# Mutating an antibody against an NtrC family response regulator

The surface covered by the starting antibody spanned the N-terminal end of the target, two strands, and a helix running into a loop, with further helices at its edges. The target was a DNA-binding NtrC family response regulator from Pseudoxanthomonas, possibly a single domain of it, and the binder was an Fv.

Target sequence: MEKVRRVLFVEDEPDIAEVVADALSSEGFEVCVAANGRDALELLHTGIPFDSVITDVSMPDGVSGIDVAHEAARLNPAAKIIVASGHQLGHLPQLPERFEFIPKPYRLMGLLNAIS

Starting binder: VH: QVQLVQSGAEVKKPGASVKVSCKASGYTFTRYAMHWVRQAPGQGLEWMGTIGPGPGQINYAQKFQGRVSMTRDTSTSTVYMELSSLRYEDTAVYYCARLSYVKGVVVRRNPSLILDYWGQGTLVTVSS VL: QSVLTQPASVSGSPGQSITISCTGTSSNIGRYDGVSWYQQHPGKAPKLMIYEVSKRPSGVSSRFSGSKSGNTASLTISGLQAEDEADYYCFSPDRNDIFVFGGGTKLTVL

Predicted starting complex, target first:
Amino acid sequence: MEKVRRVLFVEDEPDIAEVVADALSSEGFEVCVAANGRDALELLHTGIPFDSVITDVSMPDGVSGIDVAHEAARLNPAAKIIVASGHQLGHLPQLPERFEFIPKPYRLMGLLNAIS
Amino acid sequence: QVQLVQSGAEVKKPGASVKVSCKASGYTFTRYAMHWVRQAPGQGLEWMGTIGPGPGQINYAQKFQGRVSMTRDTSTSTVYMELSSLRYEDTAVYYCARLSYVKGVVVRRNPSLILDYWGQGTLVTVSS
Amino acid sequence: QSVLTQPASVSGSPGQSITISCTGTSSNIGRYDGVSWYQQHPGKAPKLMIYEVSKRPSGVSSRFSGSKSGNTASLTISGLQAEDEADYYCFSPDRNDIFVFGGGTKLTVL
Repeated sequence: MEKVRRVLFVEDEPDIAEVVADALSSEGFEVCVAANGRDALELLHTGIPFDSVITDVSMPDGVSGIDVAHEAARLNPAAKIIVASGHQLGHLPQLPERFEFIPKPYRLMGLLNAIS
Repeated sequence: QVQLVQSGAEVKKPGASVKVSCKASGYTFTRYAMHWVRQAPGQGLEWMGTIGPGPGQINYAQKFQGRVSMTRDTSTSTVYMELSSLRYEDTAVYYCARLSYVKGVVVRRNPSLILDYWGQGTLVTVSS
Repeated sequence: QSVLTQPASVSGSPGQSITISCTGTSSNIGRYDGVSWYQQHPGKAPKLMIYEVSKRPSGVSSRFSGSKSGNTASLTISGLQAEDEADYYCFSPDRNDIFVFGGGTKLTVL
């Protein structure tokens, strides 16, 4: 990897957020963590270009991870979008093909491979 | 060695438009957003808006909605700010400034955002 | 109109310490640890002096320090020197507006 890549990681569970953010940072990513969809949207709207966005579907403040994913894709069509859910893909709203779905629970290496 | 070089001073009449350019060098243009800030004579700094590298990454201060347009040209590493329907009170120095953030920090709140490099400023004078 | 409140002017003698306050709300200073401070000499563009409340960029003197308590941020300049005479602006992210500046403080040395 020749350039530092920026990741927006949206996770409402603090212990999970810390572990995953540490792993991403150890792999050389610049990581921004948002605890909910509203904070994620605020970060996206500051103009910071994210190369990847990883979001949980269900979040506490009424803004879904699907909403965050769509806004991220609108702002940066080249961004890699990863959606994590405990539900099977068939139980989610229809997702664009460019979004990558990862079932929860996911292994850390599986996540790292998906954003590489 | 980061540089933001702005276009030269302009004199305009009320009702006209002005387009100010900001050419960036010394960094990867597509990795940073650009902000526009103005300063009327003897007054403080006033944020006008931001333009990021993504096609939808444009946000204008509410005061300027409908009169300001920001564009960018990646091939020349240049950002533009156009202000229309000029008034006497639009007389000001207009600055571009690069938005950056502190990298490598796990943030419990929004990341620390800074305006780390500024252009030299462009004086726009609105007079009859 | 959301403007962070700064005193219009402060003054001090060479060698003294002075503090410039920046008071906002729970939507900006009180919400984020992202306050920055900018120095502007006449005719010049602003220069970043402090970020993340208290951090200094490379090349900025350790005489400049920052802090925050509640909705109020502070810039302290110790060992005041003639070249510190300038306008100083605080800047913060805002939940309702994207960013807000303070109204500015003119620092006069002697």

Residues were numbered sequentially along each chain, without an antibody numbering scheme. All structures and effects on binding came from computational prediction, not experiment. At each step, a script mutated the reference, meaning the best design so far.

## 1. Heavy-chain 101 and 106, light-chain 95

After heavy-chain Tyr101 to Trp and Val106 to Thr, with light-chain Arg95 to His, predicted affinity matched that of the reference, which was retained.

In CDR-H3, Trp101 traded a hydrogen bond to target Arg6 for one to Glu30, while Thr106 left target Ala21 for the strand at Val31 and Cys32. In CDR-L3, His95 escaped the like charge of target Arg38 but gave up salt bridges to Asp39 and Glu42, hydrogen-bonding only to the latter. Gains and losses plausibly cancelled.

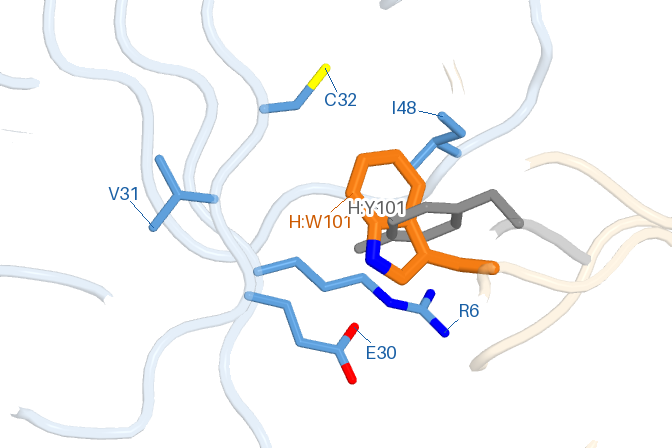
Heavy-chain Tyr101 to Trp beside target Arg6, Glu30, Cys32 and Ile48, with the old side chain gray, the new one orange and target residues blue. In every panel, a dashed line is a polar contact in that particular model; the description keeps to bonds found in a majority of the models.

## 2. Heavy-chain 53, 56 and 105

Heavy-chain Pro53 to Gly, Gly56 to Arg and Val105 to Ser reduced predicted binding and were discarded.

The variant could not be placed reliably on the target. In CDR-H2, Pro53 had rested against target Pro49, and Gly56 had lain near Arg74 and Leu75; Val105 had only grazed target Val31. Losing the rigid proline or bringing a positive charge toward Arg74 might have been responsible.

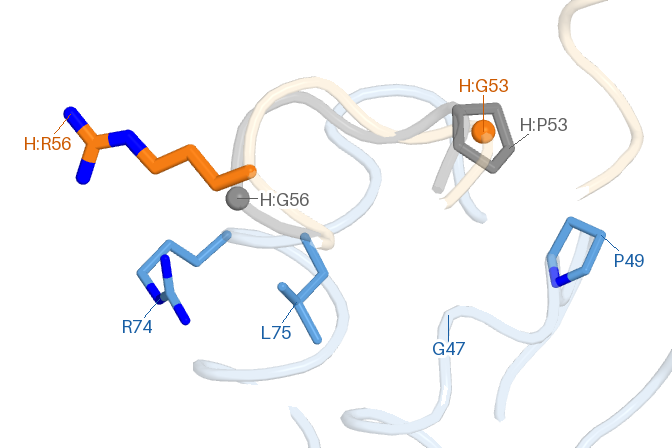
Heavy-chain Gly56 to Arg and Pro53 to Gly near target Pro49, Arg74 and Leu75.

## 3. Heavy-chain 56, light-chain 95

The variant with heavy-chain Gly56 to Ser and light-chain Arg95 to His seemed, in the model, to bind less strongly than the reference and was dropped.

Its position on the target was uncertain. His95 had been tolerated in step 1, which cast some suspicion on a small polar serine beside target Leu75, although the accompanying mutations differed.

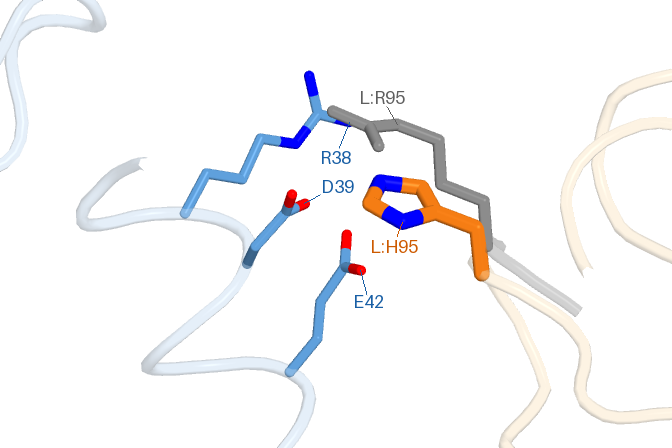
Light-chain Arg95 to His near target Arg38, Asp39 and Glu42, with the variant laid onto the earlier pose.

## 4. Heavy-chain 31, 56 and 101

For predicted binding, heavy-chain Arg31 to Asp, Gly56 to Phe and Tyr101 to Phe were jointly beneficial, and this variant became the reference.

In CDR-H1, Arg31 had formed a salt bridge with target Asp51 but sat close to the positive Arg6. Asp31 paired with target Lys3 instead and kept the hydrogen bonds to Val4 and Arg6, apparently a better match for this basic patch. Phe56 laid a ring against target Arg74. Phe101, lacking the hydroxyl, lost the hydrogen bond to target Arg6 and packed against Glu30 and Cys32. The individual contributions could not be separated.

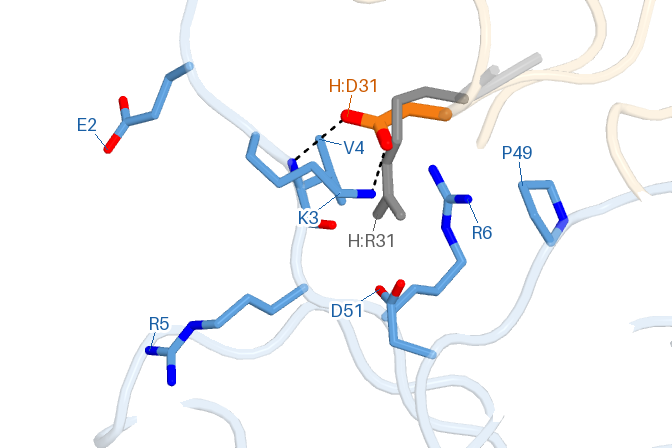
Heavy-chain Arg31 to Asp among target Lys3, Val4, Arg6 and Asp51.

## 5. Heavy-chain 26, 32 and 107

When heavy-chain Gly26 to Thr, Tyr32 to Trp and Val107 to Leu were introduced, the modelled complex was much weaker, so the reference stood.

No dependable binding geometry emerged. The original residues had made only marginal contacts: Gly26 with target Met1, Tyr32 with Val4, Arg6 and Pro49, and Val107 with Val33. Lost contacts therefore explained little, though the larger replacements might have disturbed the loops.

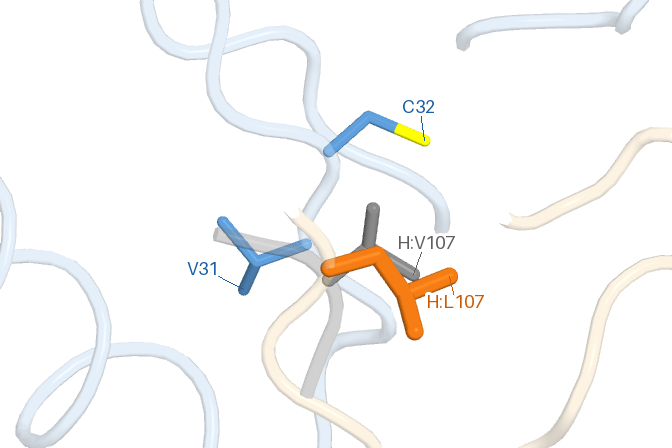
Heavy-chain Val107 to Leu near target Val31 and Cys32.

## 6. Heavy-chain 28 and 106

Heavy-chain Thr28 to Asn and Val106 to Pro made the binder superior to the reference in predicted affinity, and both were carried forward.

The contacts did not explain the gain. Asn28, like threonine, merely brushed target Met1 to Lys3, and Pro106 lay loosely against target Ser25 and Phe29 to Val31. Proline might have stiffened CDR-H3 in a useful shape.

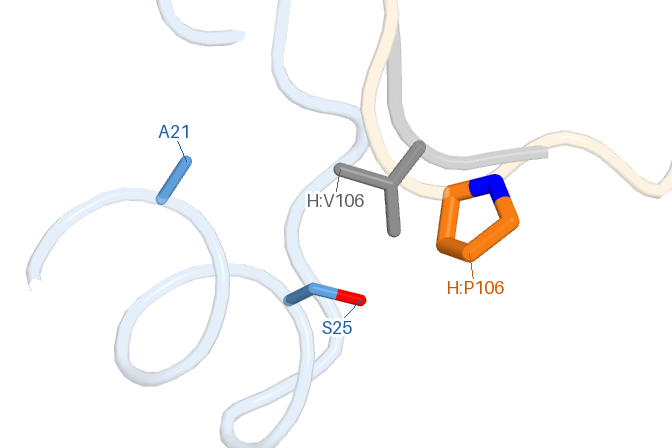
Heavy-chain Val106 to Pro near target Ala21 and Ser25.

## 7. Heavy-chain 99 and 109, light-chain 32

After heavy-chain Leu99 to Arg and Arg109 to Ile, with light-chain Tyr32 to Ile, the binder showed a large loss in predicted affinity, and the reference was kept.

The model found no convincing complex. Leu99 had packed against target Thr46, where a long, charged arginine would presumably fit poorly. Isoleucine could not supply the hydrogen bond from light-chain Tyr32 to target Glu42, while heavy-chain Arg109 had been peripheral.

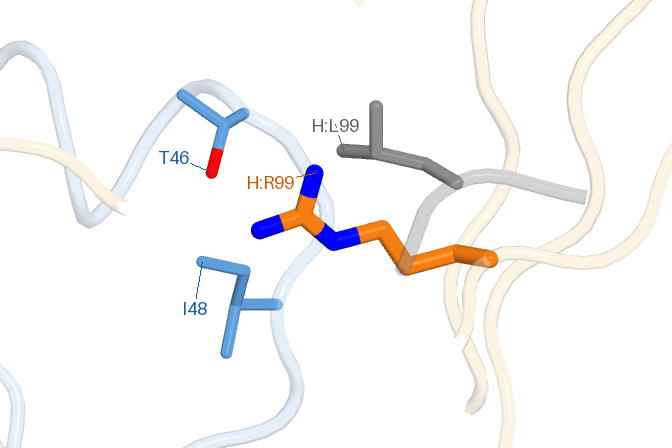
Heavy-chain Leu99 to Arg beside target Thr46 and Ile48.

## 8. Heavy-chain 32, 56 and 99

Heavy-chain Tyr32 to His, Phe56 to Gly and Leu99 to Glu sharply reduced predicted binding and were rejected.

Again the pose was unresolved. Gly56 removed the ring that had covered target Arg74 and Leu75, and His32 altered a light contact near target Pro49. Both charges had now appeared at heavy-chain position 99 in much poorer variants, suggesting, without isolating the cause, that target Thr46 suited a nonpolar neighbor.

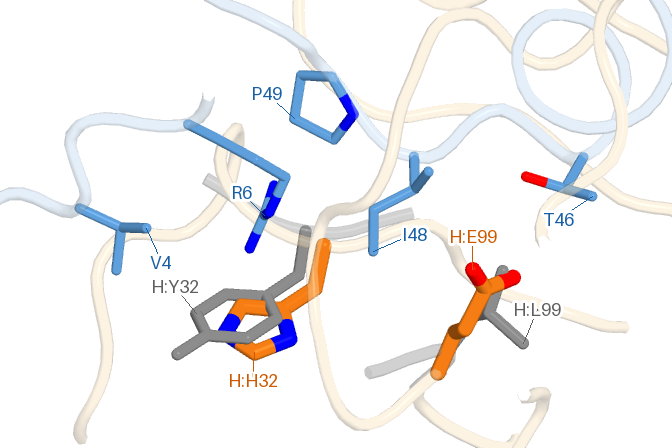
Heavy-chain Leu99 to Glu and Tyr32 to His near target Arg6, Thr46 and Pro49, with the variant laid onto the earlier pose.

## 9. Heavy-chain 26, 28 and 31

The variant with heavy-chain Gly26 to Met, Asn28 to Leu and Asp31 to Ile was predicted to bind far less strongly than the reference and was set aside.

It had no reliable placement. All three mutations put hydrophobic side chains opposite the target's highly charged N-terminal end, and Ile31 could not form the salt bridge to target Lys3, a plausible source of the loss.

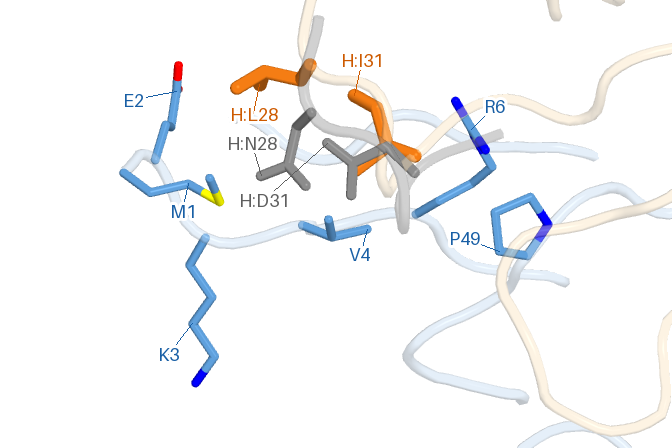
Heavy-chain Asp31 to Ile and Asn28 to Leu near target Met1, Glu2, Lys3 and Val4.

## 10. Heavy-chain 52 and 113, light-chain 95

Heavy-chain Gly52 to Arg and Leu113 to Phe, with light-chain Arg95 to Asn, were strongly detrimental to computed binding, leaving the reference unchanged.

No trustworthy structure resulted. Gly52 had lain beside target Gly47 and Leu113 against Thr46, so larger residues might have crowded the end of that helix. Asn95 also lacked the charge that had paired with target Glu42.

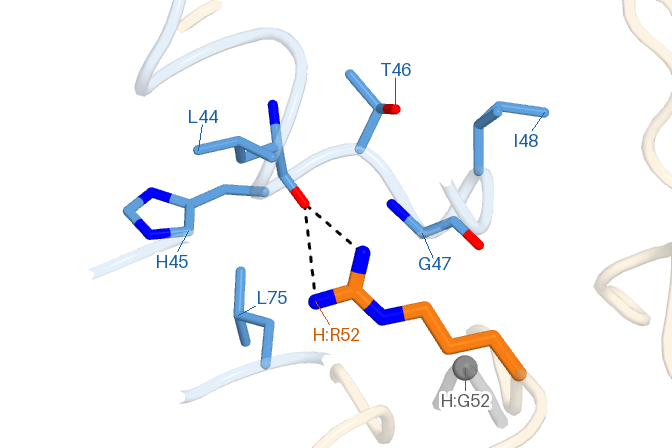
Heavy-chain Gly52 to Arg near target His45, Thr46, Gly47 and Leu75.

## 11. Heavy-chain 55 and 108

When heavy-chain Pro55 to Ala and Arg108 to Met were introduced, the complex was predicted to be about as tight as before, and neither was adopted.

Ala55 exchanged packing against target Pro77 for a backbone hydrogen bond with Leu75. Met108 lost the salt bridge to target Glu30 but still packed there and kept the backbone hydrogen bonds to Val31 and Val33. The grip on this strand thus appeared to depend more on backbone than on charge.

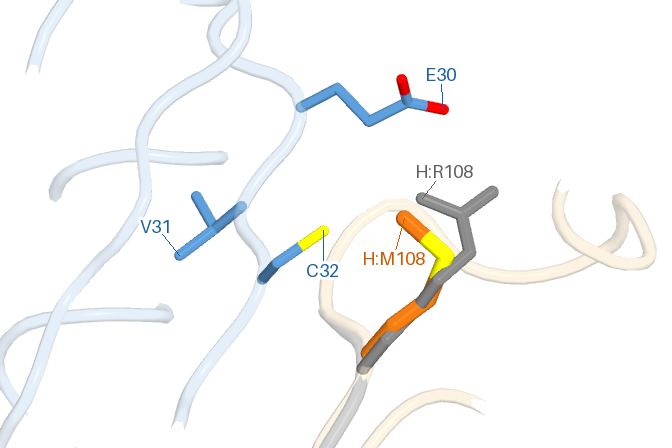
Heavy-chain Arg108 to Met alongside target Glu30, Val31 and Cys32.

## 12. Heavy-chain 106 and 111

Heavy-chain Pro106 to Lys and Pro111 to Asn gave a binder expected to surpass the reference in affinity, and it became the new reference.

Lys106 reached the target helix bearing Asp22 and formed a salt bridge, where proline had made only glancing contacts. Asn111 gave up the packing against target Cys32 and Leu43, but heavy-chain Phe101 now met Leu43 and Val107 met target Val33. Either the new charge pair or the freer loop could have contributed.

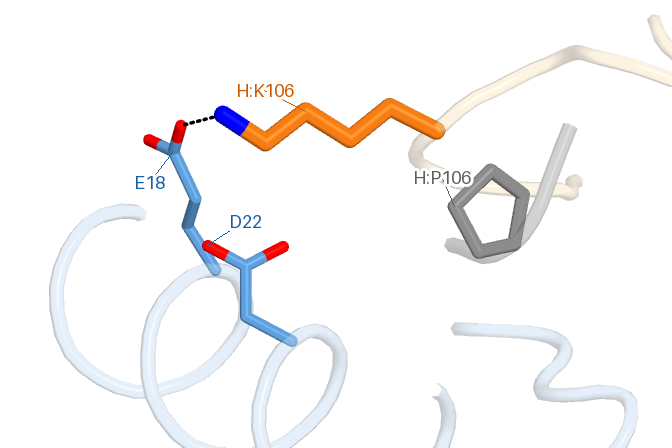
Heavy-chain Pro106 to Lys near target Glu18 and Asp22, with the old binder laid onto the new pose.

## 13. Light-chain 32 and 99

After light-chain Tyr32 to Phe and Phe99 to Tyr, modelled affinity was on par with the reference, which remained in place.

Phe32 packed against target Glu42 instead of hydrogen-bonding to it, and Tyr99 contacted target Thr46 as phenylalanine had. The rings seemed to matter more than the hydroxyls.

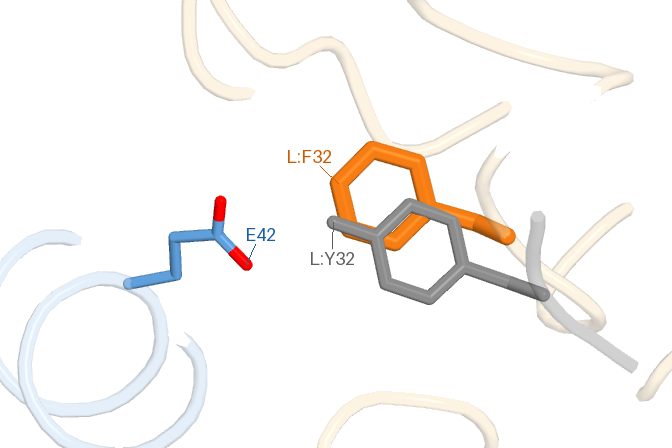
Light-chain Tyr32 to Phe beside target Glu42.

## 14. Heavy-chain 28, 31 and 32

Heavy-chain Asn28 to Thr, Asp31 to Arg and Tyr32 to Arg greatly reduced predicted binding and were not kept.

The pose became indeterminate. The salt bridge to target Lys3 was no longer possible, and two arginines would have faced Lys3 and Arg6, making repulsion likely. Thr28 and Arg31 had been compatible with the starting complex, however, so Arg32 may have aggravated the mismatch.

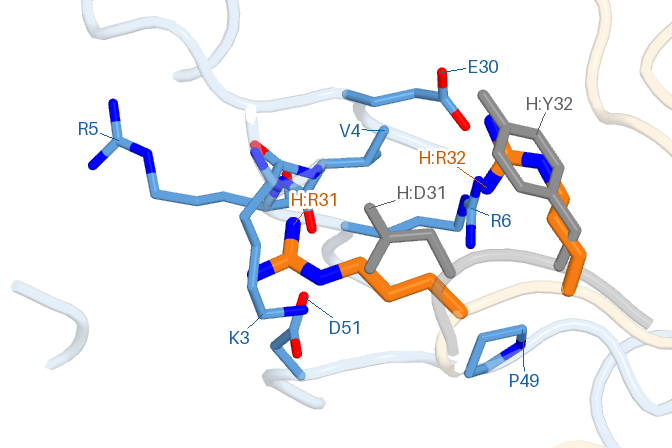
Heavy-chain Asp31 to Arg and Tyr32 to Arg near target Lys3, Arg6 and Asp51, with the variant laid onto the earlier pose.

## 15. Heavy-chain 53, 107 and 113

The variant with heavy-chain Pro53 to Asn, Val107 to Trp and Leu113 to Val appeared in the model to bind far less strongly than the reference and was discarded.

Asn53 lost the packing against target Pro49, and Val113 shifted from target Thr46 to Ile48. Trp107 left target Val33 for Pro14, Ala17 and Ala35, while heavy-chain Phe101 slipped from target Arg6 and Leu43 toward Glu30 and Val31. The new peripheral contacts apparently did not offset the disturbed center.

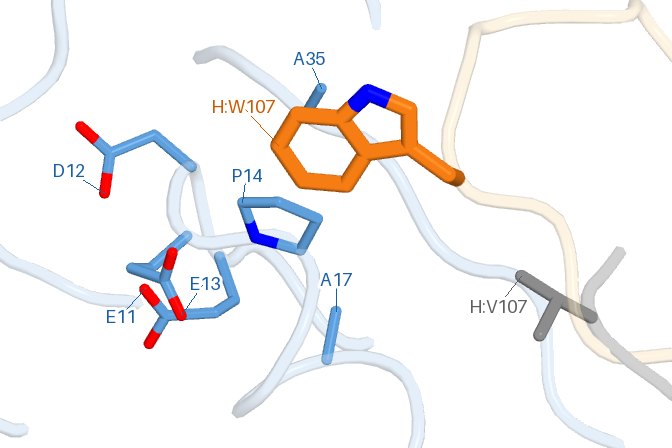
Heavy-chain Val107 to Trp near target Pro14, Ala17 and Ala35, with the old binder laid onto the new pose.

## 16. Heavy-chain 100 and 106

Heavy-chain Ser100 to Ile and Lys106 to Gly were detrimental to predicted binding, and the reference was retained.

Neither new residue held a consistent contact. The salt bridge to target Asp22 disappeared, and heavy-chain Phe101 lost its packing against target Arg6, Leu43 and Ile48. New contacts from heavy-chain Gln57 and Leu99 to target Ile48 seemingly did not compensate.

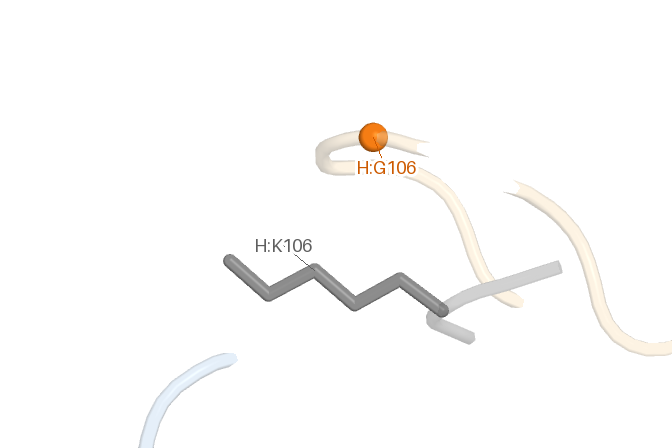
Heavy-chain Lys106 to Gly, with the old binder laid onto the new pose and no target residue close enough to be drawn.

## The resulting design and the target's preferences

The best design came from step 12. It differed from the start by heavy-chain Asn28, Asp31, Phe56, Phe101, Lys106 and Asn111, and was predicted to bind far better, with a confidently modelled interface.

Final binder: VH: QVQLVQSGAEVKKPGASVKVSCKASGYNFTDYAMHWVRQAPGQGLEWMGTIGPGPFQINYAQKFQGRVSMTRDTSTSTVYMELSSLRYEDTAVYYCARLSFVKGVKVRRNNSLILDYWGQGTLVTVSS VL: QSVLTQPASVSGSPGQSITISCTGTSSNIGRYDGVSWYQQHPGKAPKLMIYEVSKRPSGVSSRFSGSKSGNTASLTISGLQAEDEADYYCFSPDRNDIFVFGGGTKLTVL

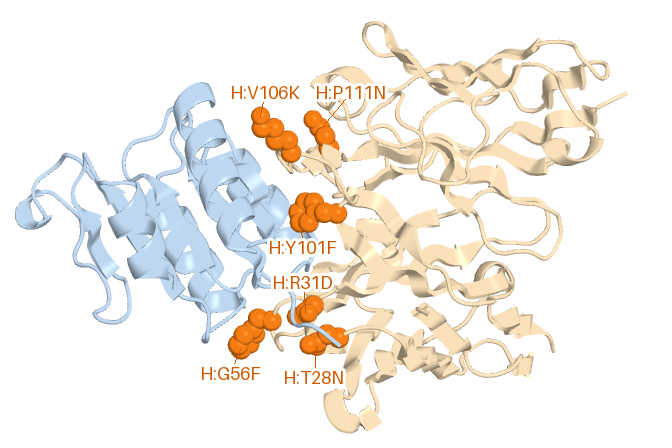
The whole final complex, with the target pale blue, the binder pale orange and side chains differing from the start as orange spheres.

At the center, the predictions favored close, largely nonpolar packing. Target Thr46 was surrounded by heavy-chain Thr50, Leu99 and Leu113 and light-chain Ile98 and Phe99, while heavy-chain His35, Thr50 and Asn59 hydrogen-bonded to the target backbone at His45 and Thr46. An aromatic ring at heavy-chain position 101 covered target Arg6, Cys32, Leu43, Ile48 and Phe50. Heavy-chain Pro53 met target Pro49, and heavy-chain Val107 and Arg108 lay along the strand carrying target Val33.

Around the rim, they favored complementary charge: an acid at heavy-chain position 31 for target Lys3, a lysine at heavy-chain 106 for target Asp22, and light-chain Arg31 for target Asp39 and Glu42. Phenylalanine at heavy-chain 56, near target Arg74, also accompanied a predicted gain.

They disfavored charge or added bulk in the heavy chain opposite target Thr46 and Gly47, positive or hydrophobic replacements facing the target's N-terminal end, larger residues at heavy-chain 107, and replacement of heavy-chain Tyr32 or Pro53. Because every mutation was tested alongside others, these preferences remained inferences from combined changes.